# Interface edits to a nanobody against an ArsR family regulator

The target was an ArsR family transcriptional regulator from Halobacteria.

Target sequence: MRKSADWMTIWDDRILEIMSAEGPTSPTPLSKHEYVDIGKSGVSKRLNRMKDHGLVQELGNGVYSITPAGESYLEGELDAKSIEEGSEAENGDENAHV

Starting nanobody, numbered sequentially rather than by an antibody scheme: AVQLQASGGGFVQPGGSLRLSCAASGFTFDTYADGWFRQAPGKEREFVSYINLRRGSTYYADSVKGRFTISRDNSKNTVYLQMNSLRAEDTATYYCAKLVLEDPSNPYSWKLYWGQGTQVTVSS

The predicted pose of the binder on its target:
Amino acid sequence: MRKSADWMTIWDDRILEIMSAEGPTSPTPLSKHEYVDIGKSGVSKRLNRMKDHGLVQELGNGVYSITPAGESYLEGELDAKSIEEGSEAENGDENAHV
Amino acid sequence: AVQLQASGGGFVQPGGSLRLSCAASGFTFDTYADGWFRQAPGKEREFVSYINLRRGSTYYADSVKGRFTISRDNSKNTVYLQMNSLRAEDTATYYCAKLVLEDPSNPYSWKLYWGQGTQVTVSS
């Protein structure tokens, strides 16, 4: 059973499911997907909110992928409410080099 | 120290082929995914291709589908991009990226690393 947070909507779960099954994508194809019934700007808002909580990562030019945290959420192994309330997840340096 | 090194770029005529490699060294973390990205002068960085090691699946930007193939040699921790039927609009600096899970018990411990770029120029 998934453990969603108060900030989440049904559209977040559906977007994550599509990304897990179909791979990286962007707001336009997502907004046209059979299981997504919100427009492009709504999808973009959901993606940005999920990115802020570590469930997706922006790859550039509006393309997002699901993260390990997003996959764990879908599997019922992550409590999105607990992380939202307790602490910010540690993220790596996007441009890290030796 | 971790390092990603992209190589295999060069000059090629339209319709030609190139194979890019991205070798990783110093990584002790589990790789979740590898990706290829490109950036032309004055443009934003663009997603090209992605391979998800957890699911064993590959993904491509629409502009490269049918022409580019991503693959990986796990024994060498190296990802490849085979680029066929090259066009002038494919001219860019190509970058590889690696999404790792630094703490296997913490799904938020993912980190995105970027490699040095390699130049691809497609011109008559």
């Amino acid at each position: 059973m998934r453990k969603s947070a108060d900030w989440m909507t049904i559209w977040d779960d559906r977007i994550l499911e599509i990304m897990s099954a179909e791979g990286p994508t962007s707001p336009t194809p997502l907004s046209k997907h059979e299981y997504v019934d919100i427009g492009k700007s709504g999808v973009s808002k959901r993606l940005n909110r999920m990115k802020d909580h570590g469930l997706v990562q922006e790859l550039g030019n509006g393309v997002y992928s699901i993260t390990p945290a997003g996959e764990s959420y879908l599997e019922g192994e992550l409590d999105a409410k607990s992380i939202e309330e307790g602490s910010e997840a540690e993220n790596g340096d996007e441009n890290a080099h030796v | 120290a971790v390092q990603l090194q992209a190589s295999g770029g060069g000059f090629v005529q339209p319709g030609g082929s190139l194979r890019l490699s991205c070798a990783a060294s110093g990584f002790t973390f589990d790789t979740y995914a590898d990706g290829w990205f490109r950036q032309a002068p004055g443009k934003e960085r663009e997603f090209v291709s992605y391979i998800n090691l957890r699911r064993g699946s590959t993904y491509y930007a629409d502009s490269v589908k049918g022409r580019f193939t991503i693959s990986r040699d796990n024994s060498k921790n190296t990802v490849y991009l085979q680029m066929n039927s090259l066009r002038a609009e494919d001219t860019a600096t190509y970058y590889c990226a690696k999404l790792v899970l630094e703490d296997p018990s913490n799904p938020y411990s993912w980190k995105l690393y970027w490699g040095q770029g390699t130049q691809v120029t497609v011109s008559s």

All structures and binding outcomes here were predicted and scored by computer, not measured.

## 1. Y108A and W110Y

Both edits reduced aromatic residues in the binder's CDR3. Y108 had rested against target A69, L78 and I83, while W110 had hydrogen-bonded to the target's G54 backbone and touched G54, Q57, T67, P68 and N91.

The pair scored below the starting design and was dropped. Y110 kept the hydrogen bond and target T67 and P68, but A108 only grazed target A69. Lost nonpolar packing may have been responsible, although the edits were not separated.

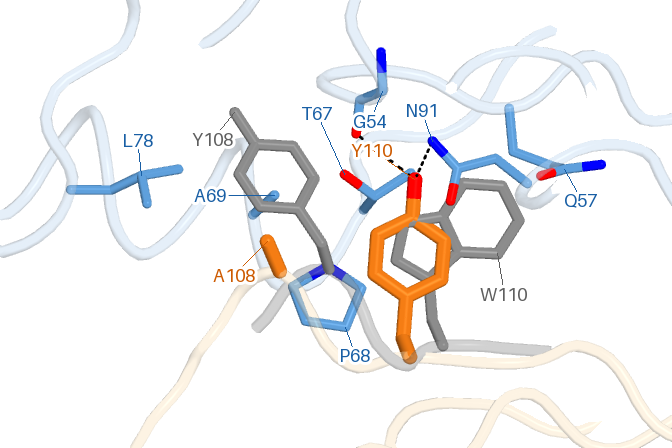
Y108A and W110Y, with old side chains in gray and new ones in orange, beside target G54, T67, P68, A69 and L78 in blue. Dashes in these pictures mark polar contacts in a single prediction; some don't hold up in repeat predictions, and the text doesn't count them.

## 2. Y59F

This edit removed the hydroxyl from CDR2 residue Y59, which lay along target E22, G23 and P24.

The predicted effect was neutral, and the starting design remained the running best. F59 covered the same stretch, suggesting that the hydroxyl added little.

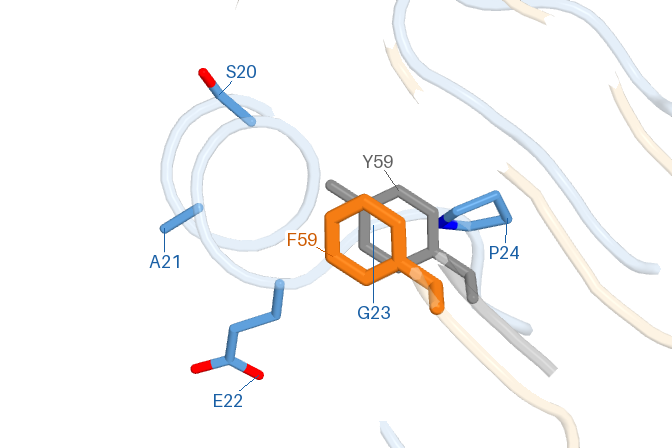
Y59F beside target residues S20 to P24.

## 3. Y108E and Y113R

Charged residues replaced two CDR3 tyrosines. Y108 had contacted target A69, L78 and I83, and Y113 had touched target A96.

The result was a predicted loss, and neither edit was kept. E108 merely brushed target H53, and R113 had no steady partner. The binder shifted, gaining contacts with target S65 and L59 but losing others, including the backbone hydrogen bond from its P107 to target A69. A carboxylate probably suited the nonpolar patch poorly, though Y113R may have contributed.

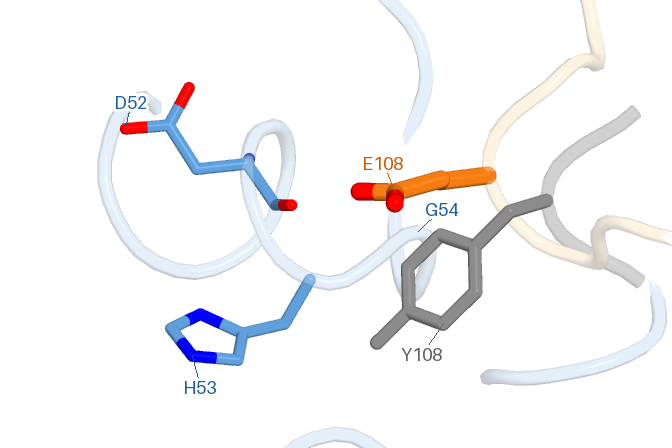
Y108E near target D52, H53 and G54, with the old binder laid onto the new pose.

## 4. R54S and Y108S

Serine replaced both R54 in CDR2, which had only skimmed target P68, E71 and E75, and Y108, which had covered target A69, L78 and I83.

The variant scored about level with the running best and was not adopted. S54 made no lasting contact, while S108 exchanged the ring's packing for a backbone hydrogen bond to target N91. That bond may have compensated for the missing ring.

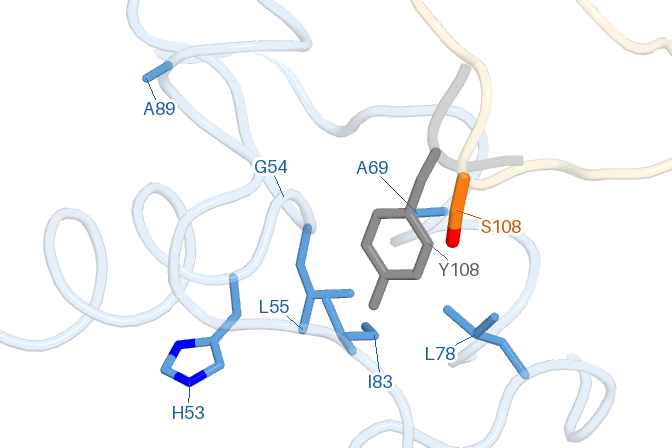
Y108S with target A69, L78, I83 and nearby residues.

## 5. Y50W

A larger aromatic replaced Y50 in CDR2, which had sat against target P24, L59 and S65.

This gave a predicted gain and became the running best. W50 met the same partners. Elsewhere, binder Y32 gained packing against target E71 and framework residues E44 and R45 reached target N61, while binder F47 left target L59. The broader indole plausibly fitted this surface better and settled the neighboring framework against the target.

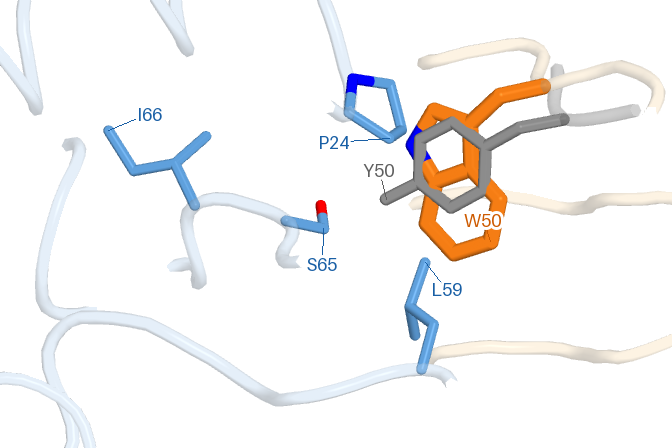
Y50W among target P24, L59, S65 and I66.

## 6. Y32F and Y108F

Two binder tyrosines lost their hydroxyls. Y32 in CDR1 had touched target T67, P68 and E71 and hydrogen-bonded to E71. Y108 had occupied the target's A69, L78 and I83 patch.

The pair was superior by the score, and both edits were carried forward. F32 kept its packing without the hydrogen bond, and F108 additionally reached target G54 and S87. Binder R54 gained a hydrogen bond to target S72 and a salt bridge to E75. Less polar rings may have been easier to bury, but neither edit could be credited alone.

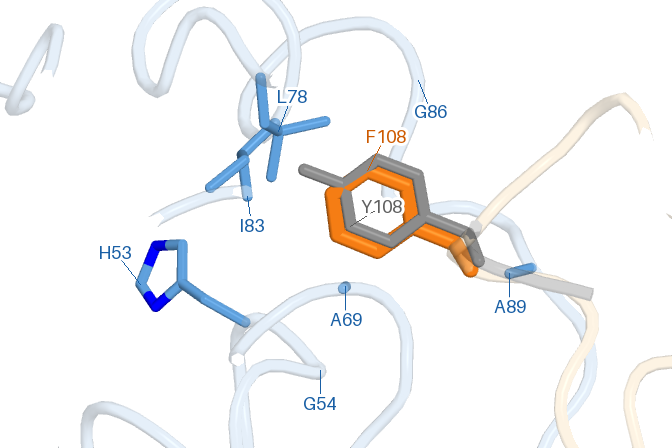
Y108F with target G54, A69, L78 and I83.

## 7. W50M and P107M

Methionine entered CDR2 and CDR3. In the running best, W50 had contacted target P24, L59 and S65, with a hydrogen bond to S65. P107 had rested on target A69, their backbones hydrogen-bonded.

The predicted loss was large, and the pair was discarded. M107 preserved the backbone bond and added target P68 and S72, whereas M50 retained only target P24. The contacts pointed to removal of the indole as the likelier cause, without isolating it.

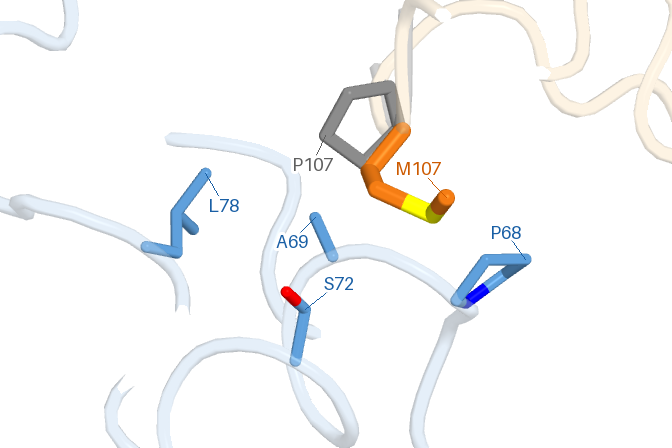
P107M beside target P68, A69, S72 and L78.

## 8. Y59F and W110A

Binder Y59 had lain along target E22 to P24 and, by this stage, hydrogen-bonded to the S20 backbone. Binder W110 had spanned target G54, Q57, T67, P68 and N91, bonding to the G54 backbone.

The variant scored above the running best and replaced it. F59 lost its hydrogen bond but added target A21. A110 touched only target P68, while CDR3 residues L99 and L112 gained contact with target Q57. Despite its extensive contacts, the tryptophan may have kept the rest of the loop from settling.

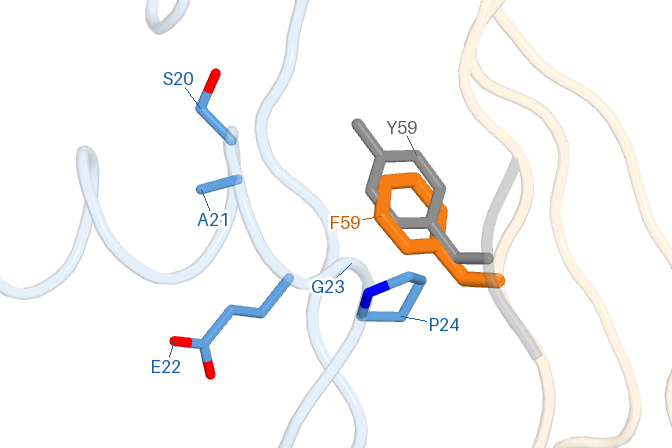
Y59F alongside target S20, A21, E22, G23 and P24.

## 9. R54Y and P107V

In CDR2, R54 had touched target E71, hydrogen-bonded to S72 and the P68 backbone, and formed a salt bridge with E75. In CDR3, P107 had held target A69 through packing and a backbone bond.

The score was essentially unchanged, so the running best stood. Y54 touched only target E71, and V107 met target P68 and A69 without the backbone bond. The lost polar interactions may have been worth little overall, as is common where water competes for them.

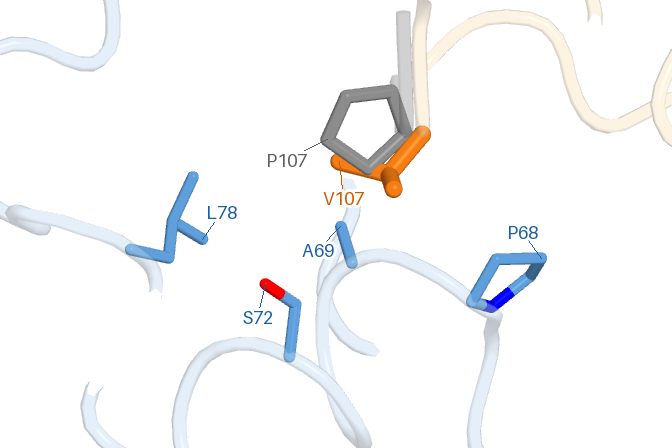
P107V near target P68, A69, S72 and L78.

## 10. F59Y

This step restored the hydroxyl to binder F59, which had covered target A21 to P24.

No clear predicted change followed, and F59 was retained. Y59 regained the bond to the target's S20 backbone but gave up A21. As in step 2, the hydroxyl seemed unimportant, implying that W110A had supplied most of the predicted gain in step 8.

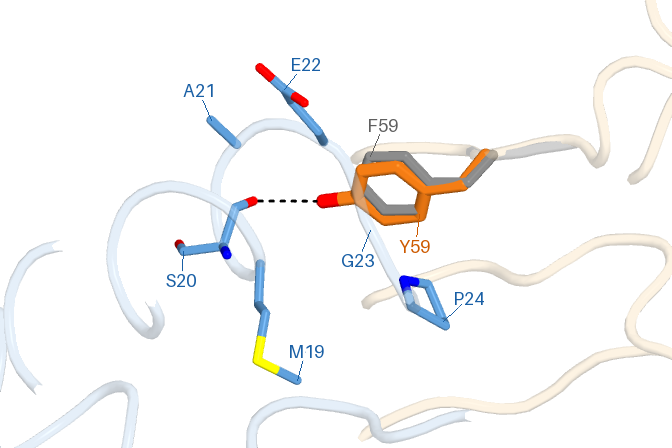
F59Y beside target residues M19 to P24.

## 11. R55G and F59Y

Both edits fell in CDR2. R55 had hydrogen-bonded to target S20 and leaned against S20 and E71, while F59 had lain over target A21 to P24.

The predicted effect was strongly negative, and the pair was rejected. Y59 still covered target E22 to P24, but G55 had no stable contact. Hydrogen bonds from binder W50, N52 and R54 to target S65, E71 and S72, respectively, also disappeared. Because F59Y alone was neutral, R55G was the likely cause, perhaps through both lost contacts and a more flexible loop.

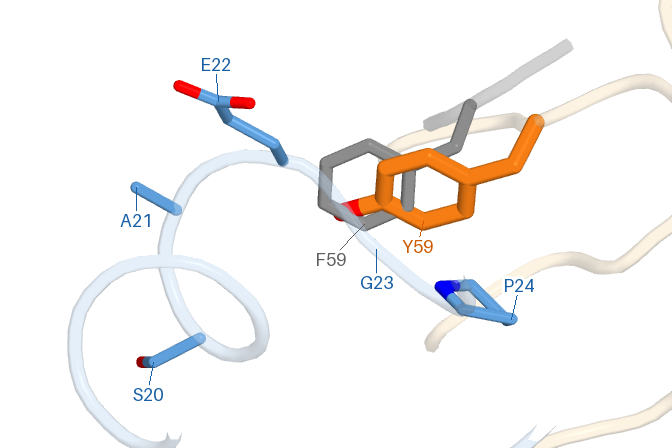
F59Y with target residues S20 to P24.

## 12. F32M

A flexible side chain replaced the CDR1 ring that had rested against target T67, P68 and E71.

The edit was expected to hurt binding and was not kept. M32 reached only target P68. Binder L99 also lost target Q57, and binder P107 lost its backbone bond to target A69. A flat, rigid ring probably covered this site better and helped support CDR3.

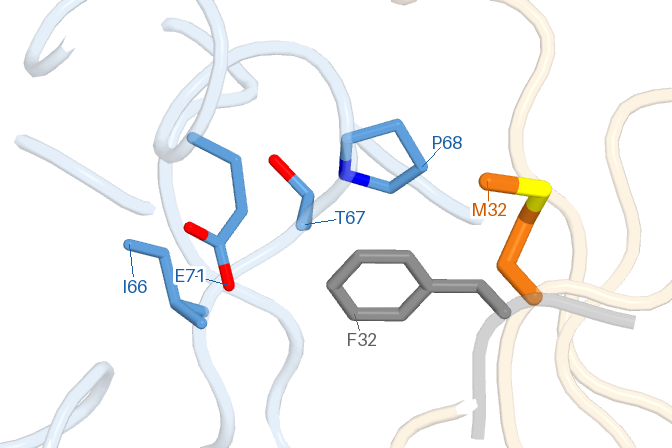
F32M against target I66, T67, P68 and E71.

## 13. F32G and L99N

These edits removed the CDR1 ring from target T67, P68 and E71 and put an amide in place of CDR3 residue L99, which had touched target Q57.

The design scored far below the running best and was set aside. G32 had no persistent contact, and although N99 hydrogen-bonded to target Q57, binder W50 lost its hold on target S65. The result was consistent with a preference for a ring at position 32, but the share due to L99N was unresolved.

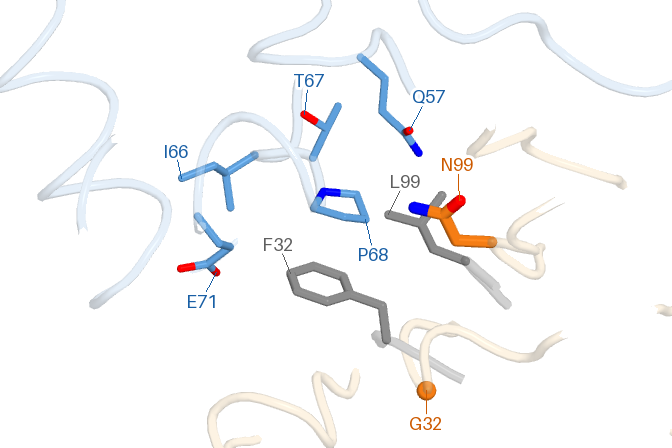
F32G and L99N with target Q57, T67, P68 and E71.

## 14. W50D and F108I

Two binder aromatics were replaced. W50 had engaged target P24, L59 and S65, and F108 had covered target A69, L78 and I83.

A large predicted loss left the running best in place. D50 and I108 made only glancing contact with those sites, and the pose shifted, pulling binder E44 and R45 off target N61 as other contacts formed. A short, charged aspartate probably matched the target's proline and leucine poorly, and isoleucine may have lacked the ring's reach.

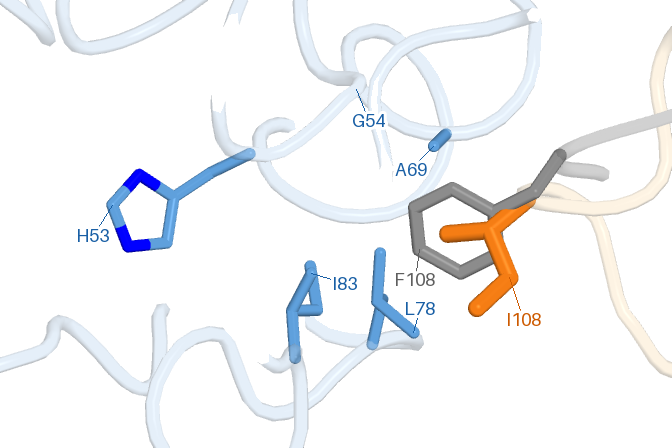
F108I near target A69, L78 and I83.

## 15. R54Y and F59H

In CDR2, R54 had made polar contacts with target P68, S72 and E75 and touched E71. F59 had run along target A21 to P24.

The variant roughly tied with the running best and was not carried forward. Y54 again kept only target E71, while H59 covered target E22 to P24 and hydrogen-bonded to the E22 backbone. The arginine again appeared dispensable, and a polar ring seemed acceptable at position 59.

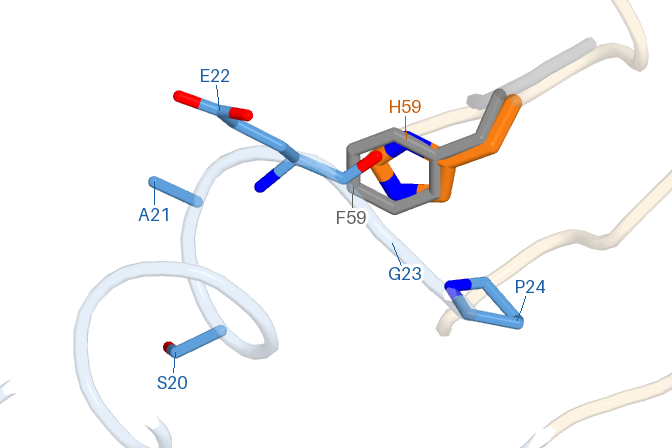
F59H beside target residues S20 to P24.

## 16. F59I and F108H

A branched side chain replaced binder F59, which had covered target A21 to P24. A smaller, polar ring replaced binder F108, which had contacted target A69, L78 and I83.

The pair was far inferior by the score and was dropped. I59 kept only target E22 and G23, and H108 just grazed target H53, I83 and A89. Hydrogen bonds to target S65 and A69 were lost elsewhere. Poorer packing at either edited site could have explained the result.

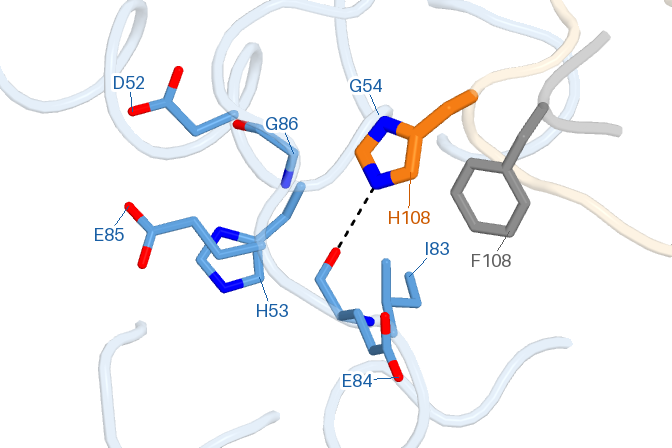
F108H near target H53, G54 and I83 to G86.

## Final design and target preferences

The overall best design came from step 8 and carried Y32F, Y50W, Y59F, Y108F and W110A. It scored far above the start, with a confidently predicted interface.

Final sequence: AVQLQASGGGFVQPGGSLRLSCAASGFTFDTFADGWFRQAPGKEREFVSWINLRRGSTFYADSVKGRFTISRDNSKNTVYLQMNSLRAEDTATYYCAKLVLEDPSNPFSAKLYWGQGTQVTVSS

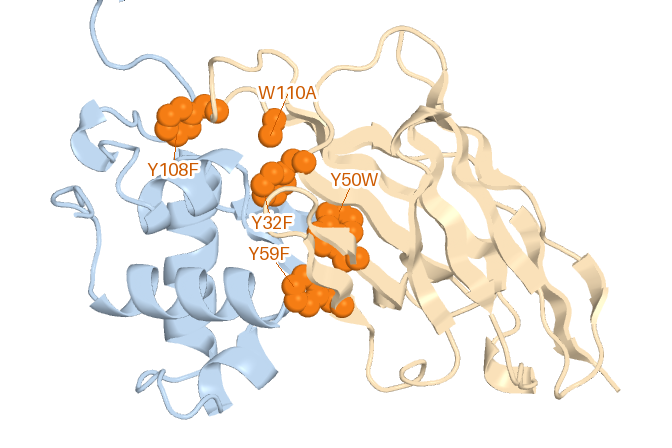
The final complex, with the target in pale blue, the binder in pale orange and side chains that differ from the start as orange spheres.

The predictions favored aromatic packing at several target sites. The clearest cases were tryptophan at binder position 50, against target P24, L59 and S65, and a ring such as phenylalanine at 32, against target T67, P68 and E71. Phenylalanine at 108 appeared to suit target A69, L78 and I83, although serine was tolerated in one earlier pair. At binder position 59, phenylalanine, tyrosine or histidine served along target E22 to P24.

The predictions also favored keeping binder R55 beside target S20 and E71, and a small alanine over tryptophan at binder position 110. Binder position 54 was permissive despite its salt bridge. Changes to avoid were glycine at 55 and methionine at 32. On the weaker evidence of paired edits, the predictions also disfavored glycine at 32, methionine or aspartate at 50, isoleucine at 59, and alanine, glutamate, isoleucine or histidine at 108.